The nanobody covered a helical stretch, together with the neighbouring strands and loops, on a LIM zinc-binding domain-containing protein from Schistosomatidae. All structures and effects on binding described here were computed, and none was measured.

Target sequence: MPFTPAKVEKCVRCDKSVYAAERMEAGGNIWHKRCFCCSKCDMLLNLNNYNQSDRVLYCKKHFQEEVLAKIPKLQSNF

Starting nanobody sequence: QWQLVESGGGLVQAGGSLRLSCTASGFSFRLSFMGWYRQTAGNEREWVAFITNIGDIFYADSVKGRFTISRDNAKNTVYLQMNSLKPEDTAVYYCAAIEEIGGRDKYYWGQGTPVTVSS

This is the structural model for those sequences.
């Protein structure tokens, strides 16, 4: 069967090309499966357990610590 | 233009229950993460509970098992059911929202509803 080359997509985390075998799509963004990890501890994530703020990924624990717990400090920027 | 309006606070005996409500307008509620923070005198606000736009739920350890957060997208309302209240839960409770616009989170705060738990 003839093949059409896949269009090159870039991983949001590392900005390198993503091909079909390693592709993960979430929240309208494209990632390598191996880059779909918590930014704080590198825990591998999936579509059922990821959390995202400003295109940065977190596991549940680090989403609480890095996003939810810090929101009051961010309010003063208005 | 936008609003977050809390209600349901008041005075309650220890061991009692209260249900807080927060109704939103002027931004996209169904796409927002909704939650509750609380503040005691002389301290920073601390997060209490949060519910995402798809229904995932987060609780602070100090309220786990006693508080339940829920949302009703048809009414643009988030709720906090507070059971087994303790004097340590006394605080002003603030509704909060995170709306993501153009790659940046945008934050909205209510004006707060006081809760007093007497012993």
């Amino acid at each position: 069967m003839p093949f059409t080359p896949a269009k090159v997509e870039k991983c949001v985390r590392c900005d390198k090309s993503v091909y079909a075998a390693e592709r993960m799509e979430a929240g309208g963004n494209i990632w390598h499966k191996r880059c779909f990890c918590c930014s704080k501890c590198d825990m591998l994530l999936n579509l059922n357990n990821y959390n995202q703020s400003d295109r940065v990924l977190y596991c549940k624990k680090h989403f609480q610590e890095e996003v939810l717990a810090k929101i009051p400090k961010l309010q003063s920027n208005f | 233009q936008w609003q977050l309006v809390e209600s349901g606070g008041g005075l309650v005996q220890a061991g009692g229950s209260l249900r807080l409500s927060c109704t939103a307008s002027g931004f996209s509620f169904r796409l927002s993460f909704m939650g509750w923070y609380r503040q005691t005198a002389g301290n920073e606000r601390e997060w209490v509970a949060f519910i995402t736009n798809i229904g995932d739920i987060f609780y602070a350890d100090s309220v786990k098992g006693r508080f339940t957060i829920s949302r009703d997208n048809a009414k643009n309302t988030v709720y906090l059911q507070m059971n087994s209240l303790k004097p340590e839960d006394t605080a002003v409770y603030y509704c909060a929202a995170i709306e993501e616009i153009g790659g940046r989170d945008k934050y909205y705060w209510g004006q707060g509803t006081p809760v007093t738990v007497s012993s």

Residues were numbered sequentially along each chain, not by an antibody scheme. Each trial mutated the best nanobody so far, called the parent, and was compared with it.

Trial 1 made D105I in CDR3. Asp105 had hydrogen-bonded to target Ser53 and, through its backbone, to target Asp54, against which it lay despite their like charges. The mutation was expected to reduce affinity greatly. No reliable pose emerged, but losing the polar side chain plausibly cost more than relieving the repulsion gained.

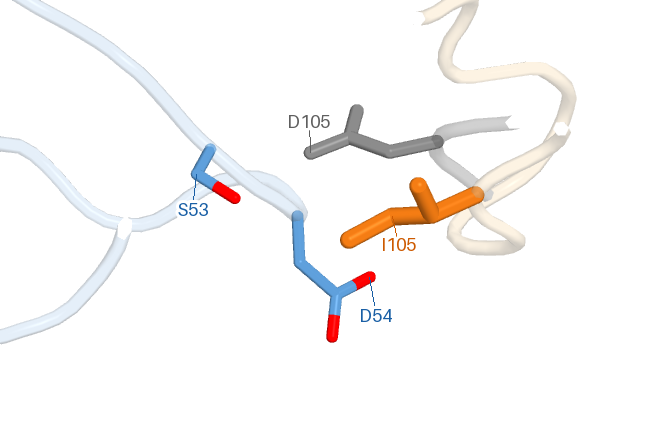
D105I beside target Ser53 and Asp54, with the old side chain gray, the new one orange and target residues blue. The close-ups each come from a single predicted structure, whose polar contacts are dashed; the text counts only contacts that most of the models share.

Trial 2 introduced F50V in CDR2, where Phe50 had rested on Leu68 of the target helix. Predicted binding was reduced. The variant could not be placed with confidence; in this parent, valine may have been too small to fill the space beside the helix.

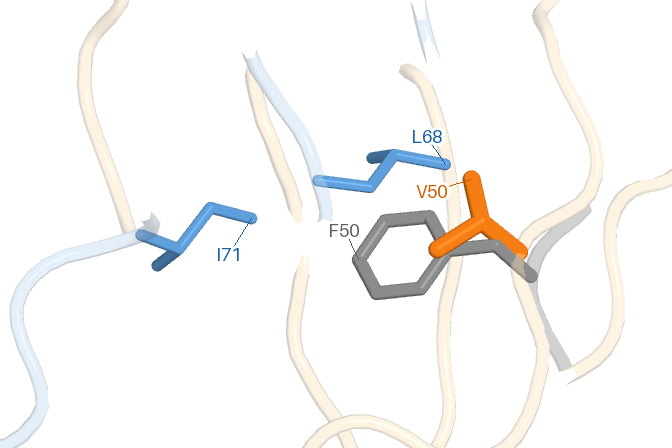
F50V with target Leu68 and Ile71.

Trial 3 tested F58Y, adding a hydroxyl to a CDR2 ring that had touched target Lys60, Phe63, Gln64 and Leu68. The addition was predicted to be harmful. The pose was uncertain, although a polar group could be costly to bury in so close a fit.

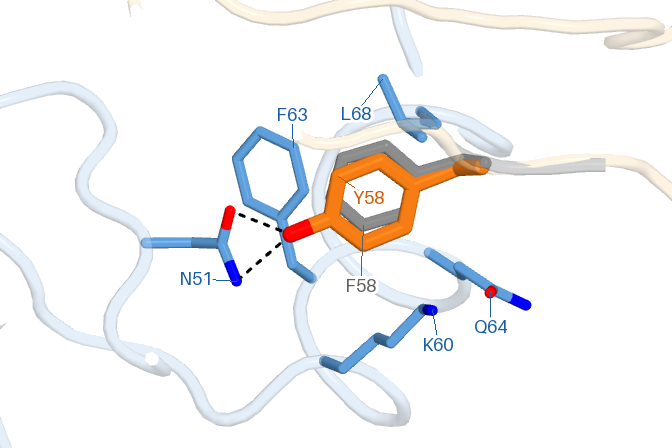
F58Y among target Asn51, Lys60, Phe63, Gln64 and Leu68.

Trial 4 combined F58R, replacing the same ring, with G103D and Y107A in CDR3. Gly103 had grazed target Asp54, and Tyr107 had leaned on target Ile71. Predicted binding was sharply reduced, and the model gave no dependable pose. Removing two aromatic contacts and placing an acid near target Asp54 could each have contributed.

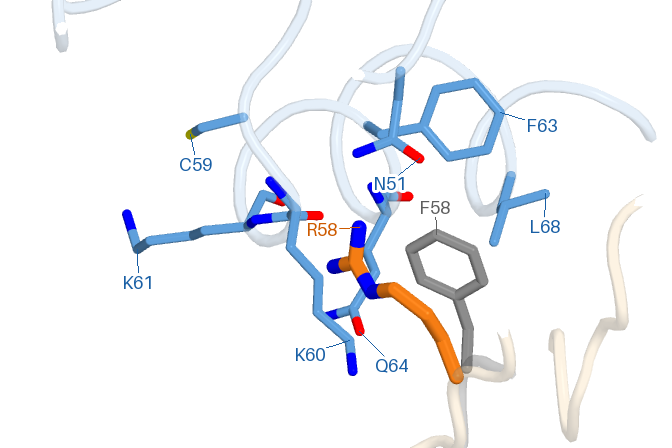
F58R, laid onto the parent's pose, with target residues including Lys60, Phe63, Gln64 and Leu68.

Trial 5, F58S, exchanged that helix-facing ring for a small polar side chain. This was expected to reduce affinity. The new contacts could not be established, but serine presumably left much of the helix patch uncovered.

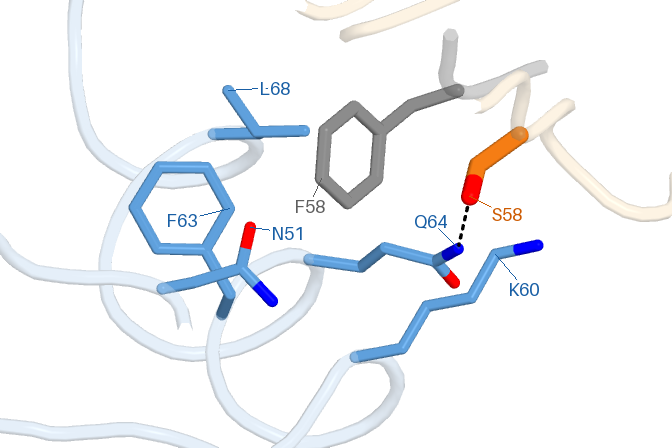
F58S with target Asn51, Lys60, Phe63, Gln64 and Leu68.

Trial 6 brought I98F, D105K and Y107T together in CDR3. Ile98 and Tyr107 had both contacted target Ile71, while Asp105 had bonded to target Ser53 and Asp54. The set was predicted to be harmful and yielded no trustworthy pose. Any attraction between the lysine and target Asp54 was apparently outweighed, though the individual effects could not be separated.

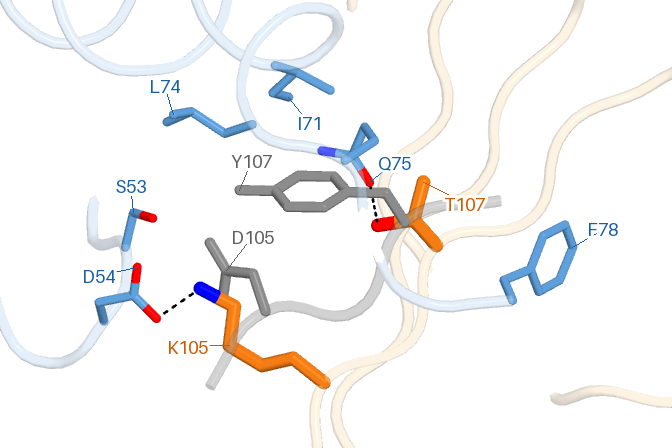
D105K and Y107T with target residues including Ser53, Asp54, Ile71 and Gln75.

Trial 7 made I57E at a CDR2 residue whose backbone had hydrogen-bonded to target Lys60. Predicted binding was essentially unchanged, and the mutation was not kept. Glu57 only brushed that lysine, suggesting that the opposite charges formed no useful salt bridge.

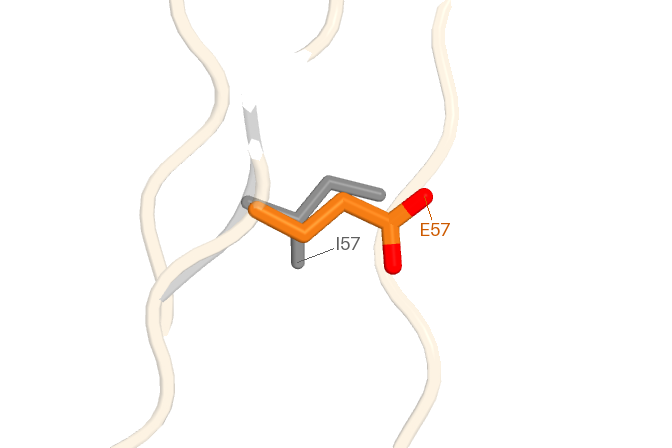
I57E, with no target residue close enough to be drawn.

Trial 8, F50I, put a branched aliphatic side chain in place of the ring on target Leu68. It was predicted to be very harmful, so the starting design remained the parent. Without a credible pose, contacts could not explain why isoleucine fared worse than valine.

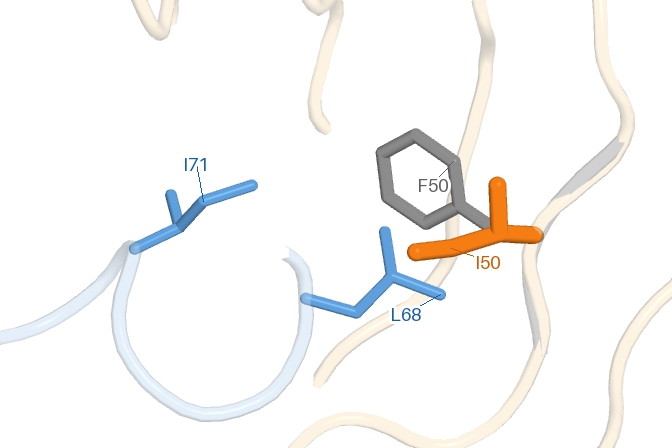
F50I, laid onto the parent's pose, with target Leu68 and Ile71.

Trial 9 introduced F33L in CDR1, where Phe33 had sat against target Phe63. The mutation was expected to enhance affinity, and the variant became the parent. Leu33 kept the same partner. The smaller hydrophobic side chain may have fitted more comfortably, although no new contact accounted for the gain.

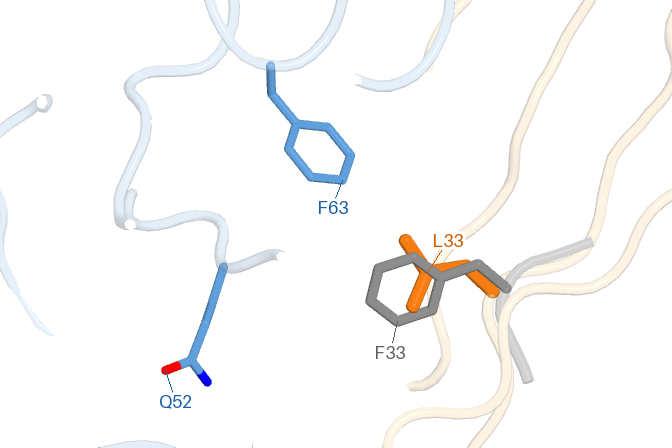
F33L beside target Gln52 and Phe63.

Trial 10 applied F50I to the Leu33 parent, in which Phe50 still touched target Leu68. This time it was predicted to be harmless, though it was not adopted. Ile50 preserved the contact. The contrast with trial 8 suggested that binder positions 33 and 50 were coupled, perhaps because leucine let the nanobody settle differently against the helix.

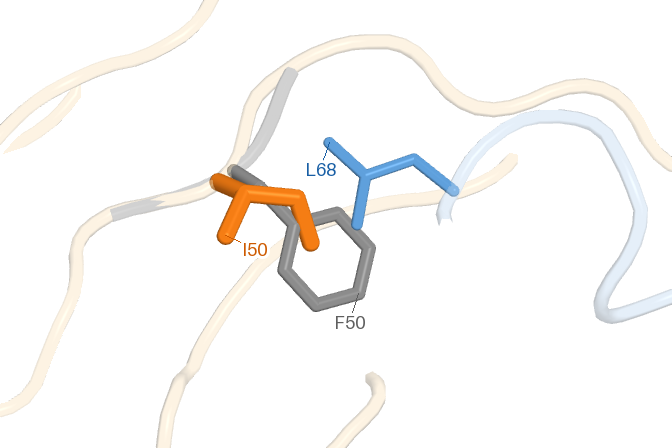
F50I next to target Leu68.

Trial 11 tested R104Y in CDR3, where Arg104 had held its positive charge near target Arg55. Predicted binding was improved, and the mutation was carried forward. Tyr104 lay against that arginine and hydrogen-bonded to it, while the backbone of binder Gly102 gained a bond to target Asn29. Trading repulsion for a ring suited to contact with a guanidinium group was the likely benefit.

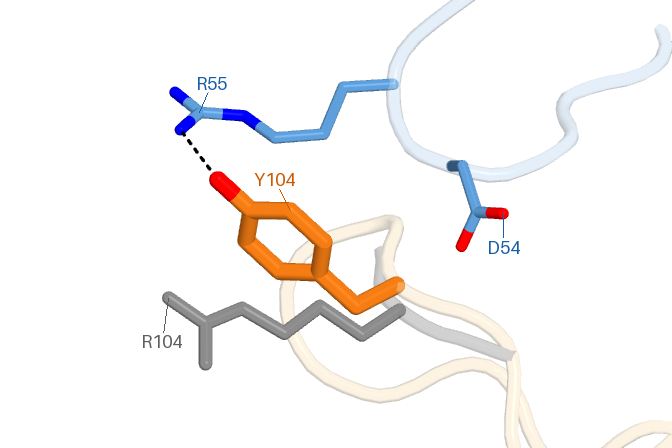
R104Y with target Asp54 and Arg55.

Trial 12 joined N53S and D56N in CDR2 with the reversal Y104R. Binder Asn53 had made no lasting contact, Asp56 had skimmed target Asn48, and Tyr104 had engaged target Arg55. Together the mutations were expected to reduce affinity, and the parent was retained.

Asn56 hydrogen-bonded to target Asn51 and the backbone of target Tyr50. Binder Phe58 also reached target Asn51, and binder Glu100 bonded to target Gln52. Arg104, however, merely grazed target Asp54, and the backbone bonds from binder Gly102 and Gly103 to target Asn29 and Asp54 disappeared. The CDR3 losses probably outweighed the new contacts.

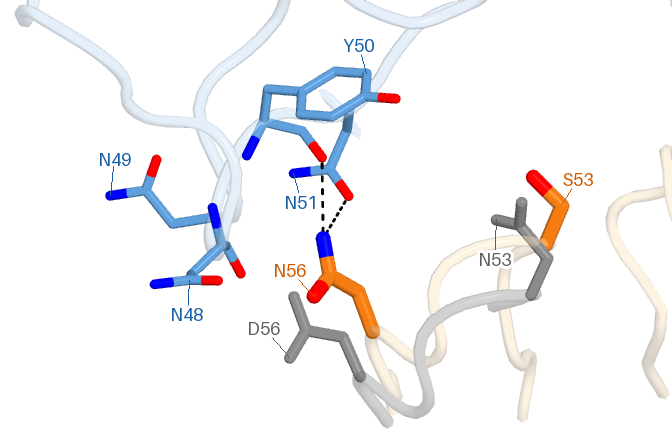
D56N and N53S with target Asn48, Asn49, Tyr50 and Asn51.

Trial 13 combined the same N53S and D56N with T52S, at a CDR2 threonine that had scarcely touched target Asn51. This set was predicted to be helpful and gave the new parent. Neither serine contacted the target steadily, but Asn56 again bonded to target Tyr50 and Asn51, and binder Phe58 again met the latter. An amide can donate hydrogen bonds that a carboxylate cannot, making Asn56 a plausible contributor, although no variant isolated it.

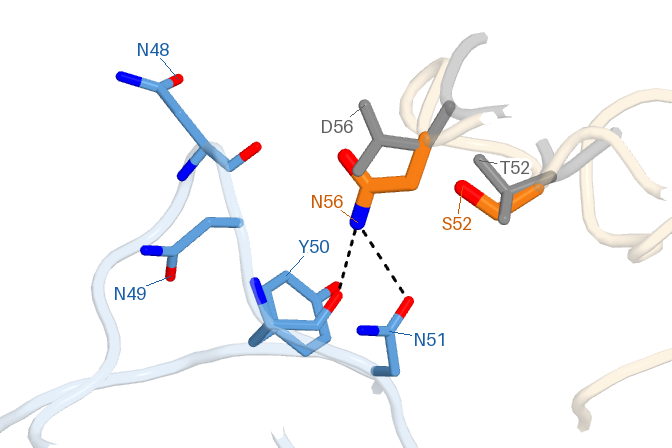
D56N and T52S with target Asn48, Asn49, Tyr50 and Asn51.

Trial 14, F50M, substituted a flexible side chain for the ring on target Leu68. Predicted binding was reduced, and Phe50 stayed. Met50 maintained the contact, but binder Trp47 lost target Ala69, and binder Gly102 and Gly103 lost their backbone bonds to target Asn29 and Asp54. Altered packing may therefore have shifted the nanobody as a whole.

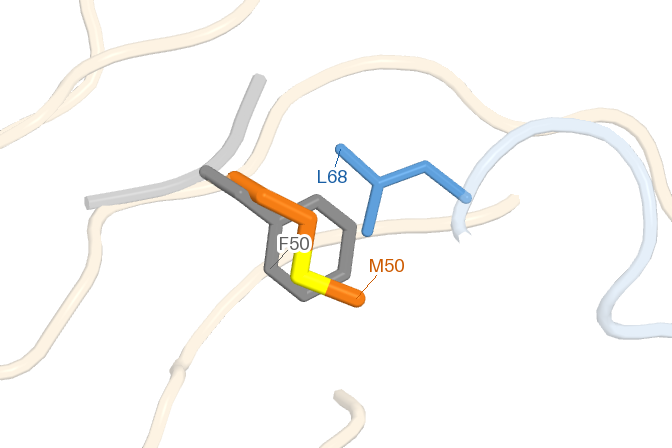
F50M next to target Leu68.

Trial 15 made G102L at the CDR3 glycine whose backbone had bonded to target Asn29. The mutation was expected to reduce affinity substantially and was dropped. Leu102 lacked that bond and only brushed target Asp54, while binder Tyr107 parted from target Gln75. The loop probably needed the small size or backbone freedom of glycine.

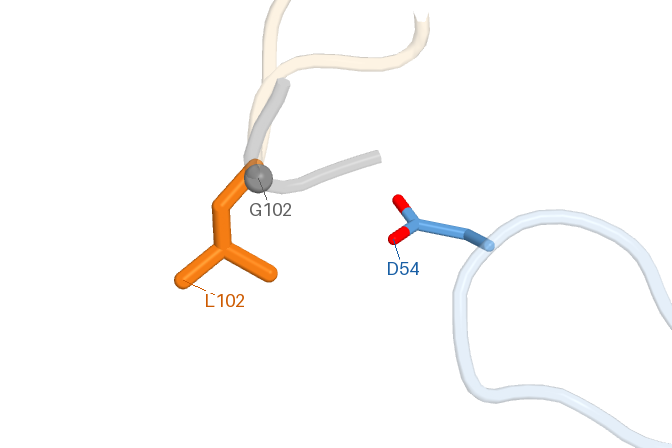
G102L near target Asp54, with the parent laid onto the variant's pose.

Trial 16 revisited F58Y, with Phe58 now touching target Asn51 as well as Lys60, Phe63, Gln64 and Leu68. It was again predicted to be harmful. Tyr58 kept all these contacts and added a hydrogen bond to target Asn51, so the contacts alone did not explain the result. The bond may not have repaid the cost of stripping water from the hydroxyl.

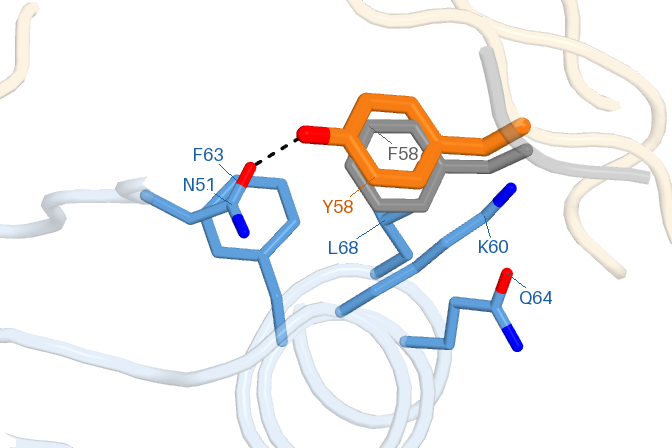
F58Y with target Asn51, Lys60, Phe63, Gln64 and Leu68.

The best design overall came from trial 13 and carried F33L, T52S, N53S, D56N and R104Y. Its predicted binding was greatly improved over the start, and its interface was modelled with confidence.

Final nanobody sequence: QWQLVESGGGLVQAGGSLRLSCTASGFSFRLSLMGWYRQTAGNEREWVAFISSIGNIFYADSVKGRFTISRDNAKNTVYLQMNSLKPEDTAVYYCAAIEEIGGYDKYYWGQGTPVTVSS

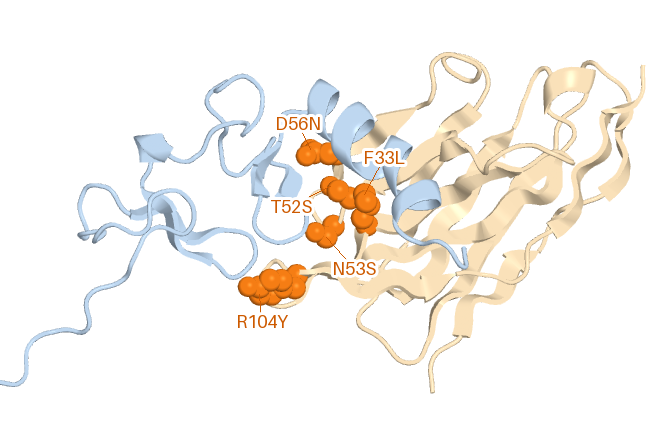
The whole final complex, with the target pale blue, the nanobody pale orange and side chains that differ from the start as orange spheres.

Taken together, the predictions favored hydrophobic cover for the target's helical stretch: binder Leu33 on target Phe63, binder Phe50 on target Leu68, and binder Phe58 across both. The nanobody's Ile98 and Tyr107 extended that cover to target Ile71. Framework residues Tyr37, Arg45, Trp47 and Trp109 also lined the helix, although they were never varied.

Along the target's strands and loops, the predictions favored hydrogen-bonding partners: binder Tyr104 for target Arg55, binder Asp105 for target Ser53 and, less certainly, binder Asn56 for target Tyr50 and Asn51. Glycines at binder positions 102 and 103 supplied backbone bonds. The nanobody features to avoid, on these predictions, were arginine at 104, bulk at 102, a hydrophobic replacement at 105 and polar groups at 58. At position 50, phenylalanine was the safest choice, with isoleucine tolerated only alongside Leu33.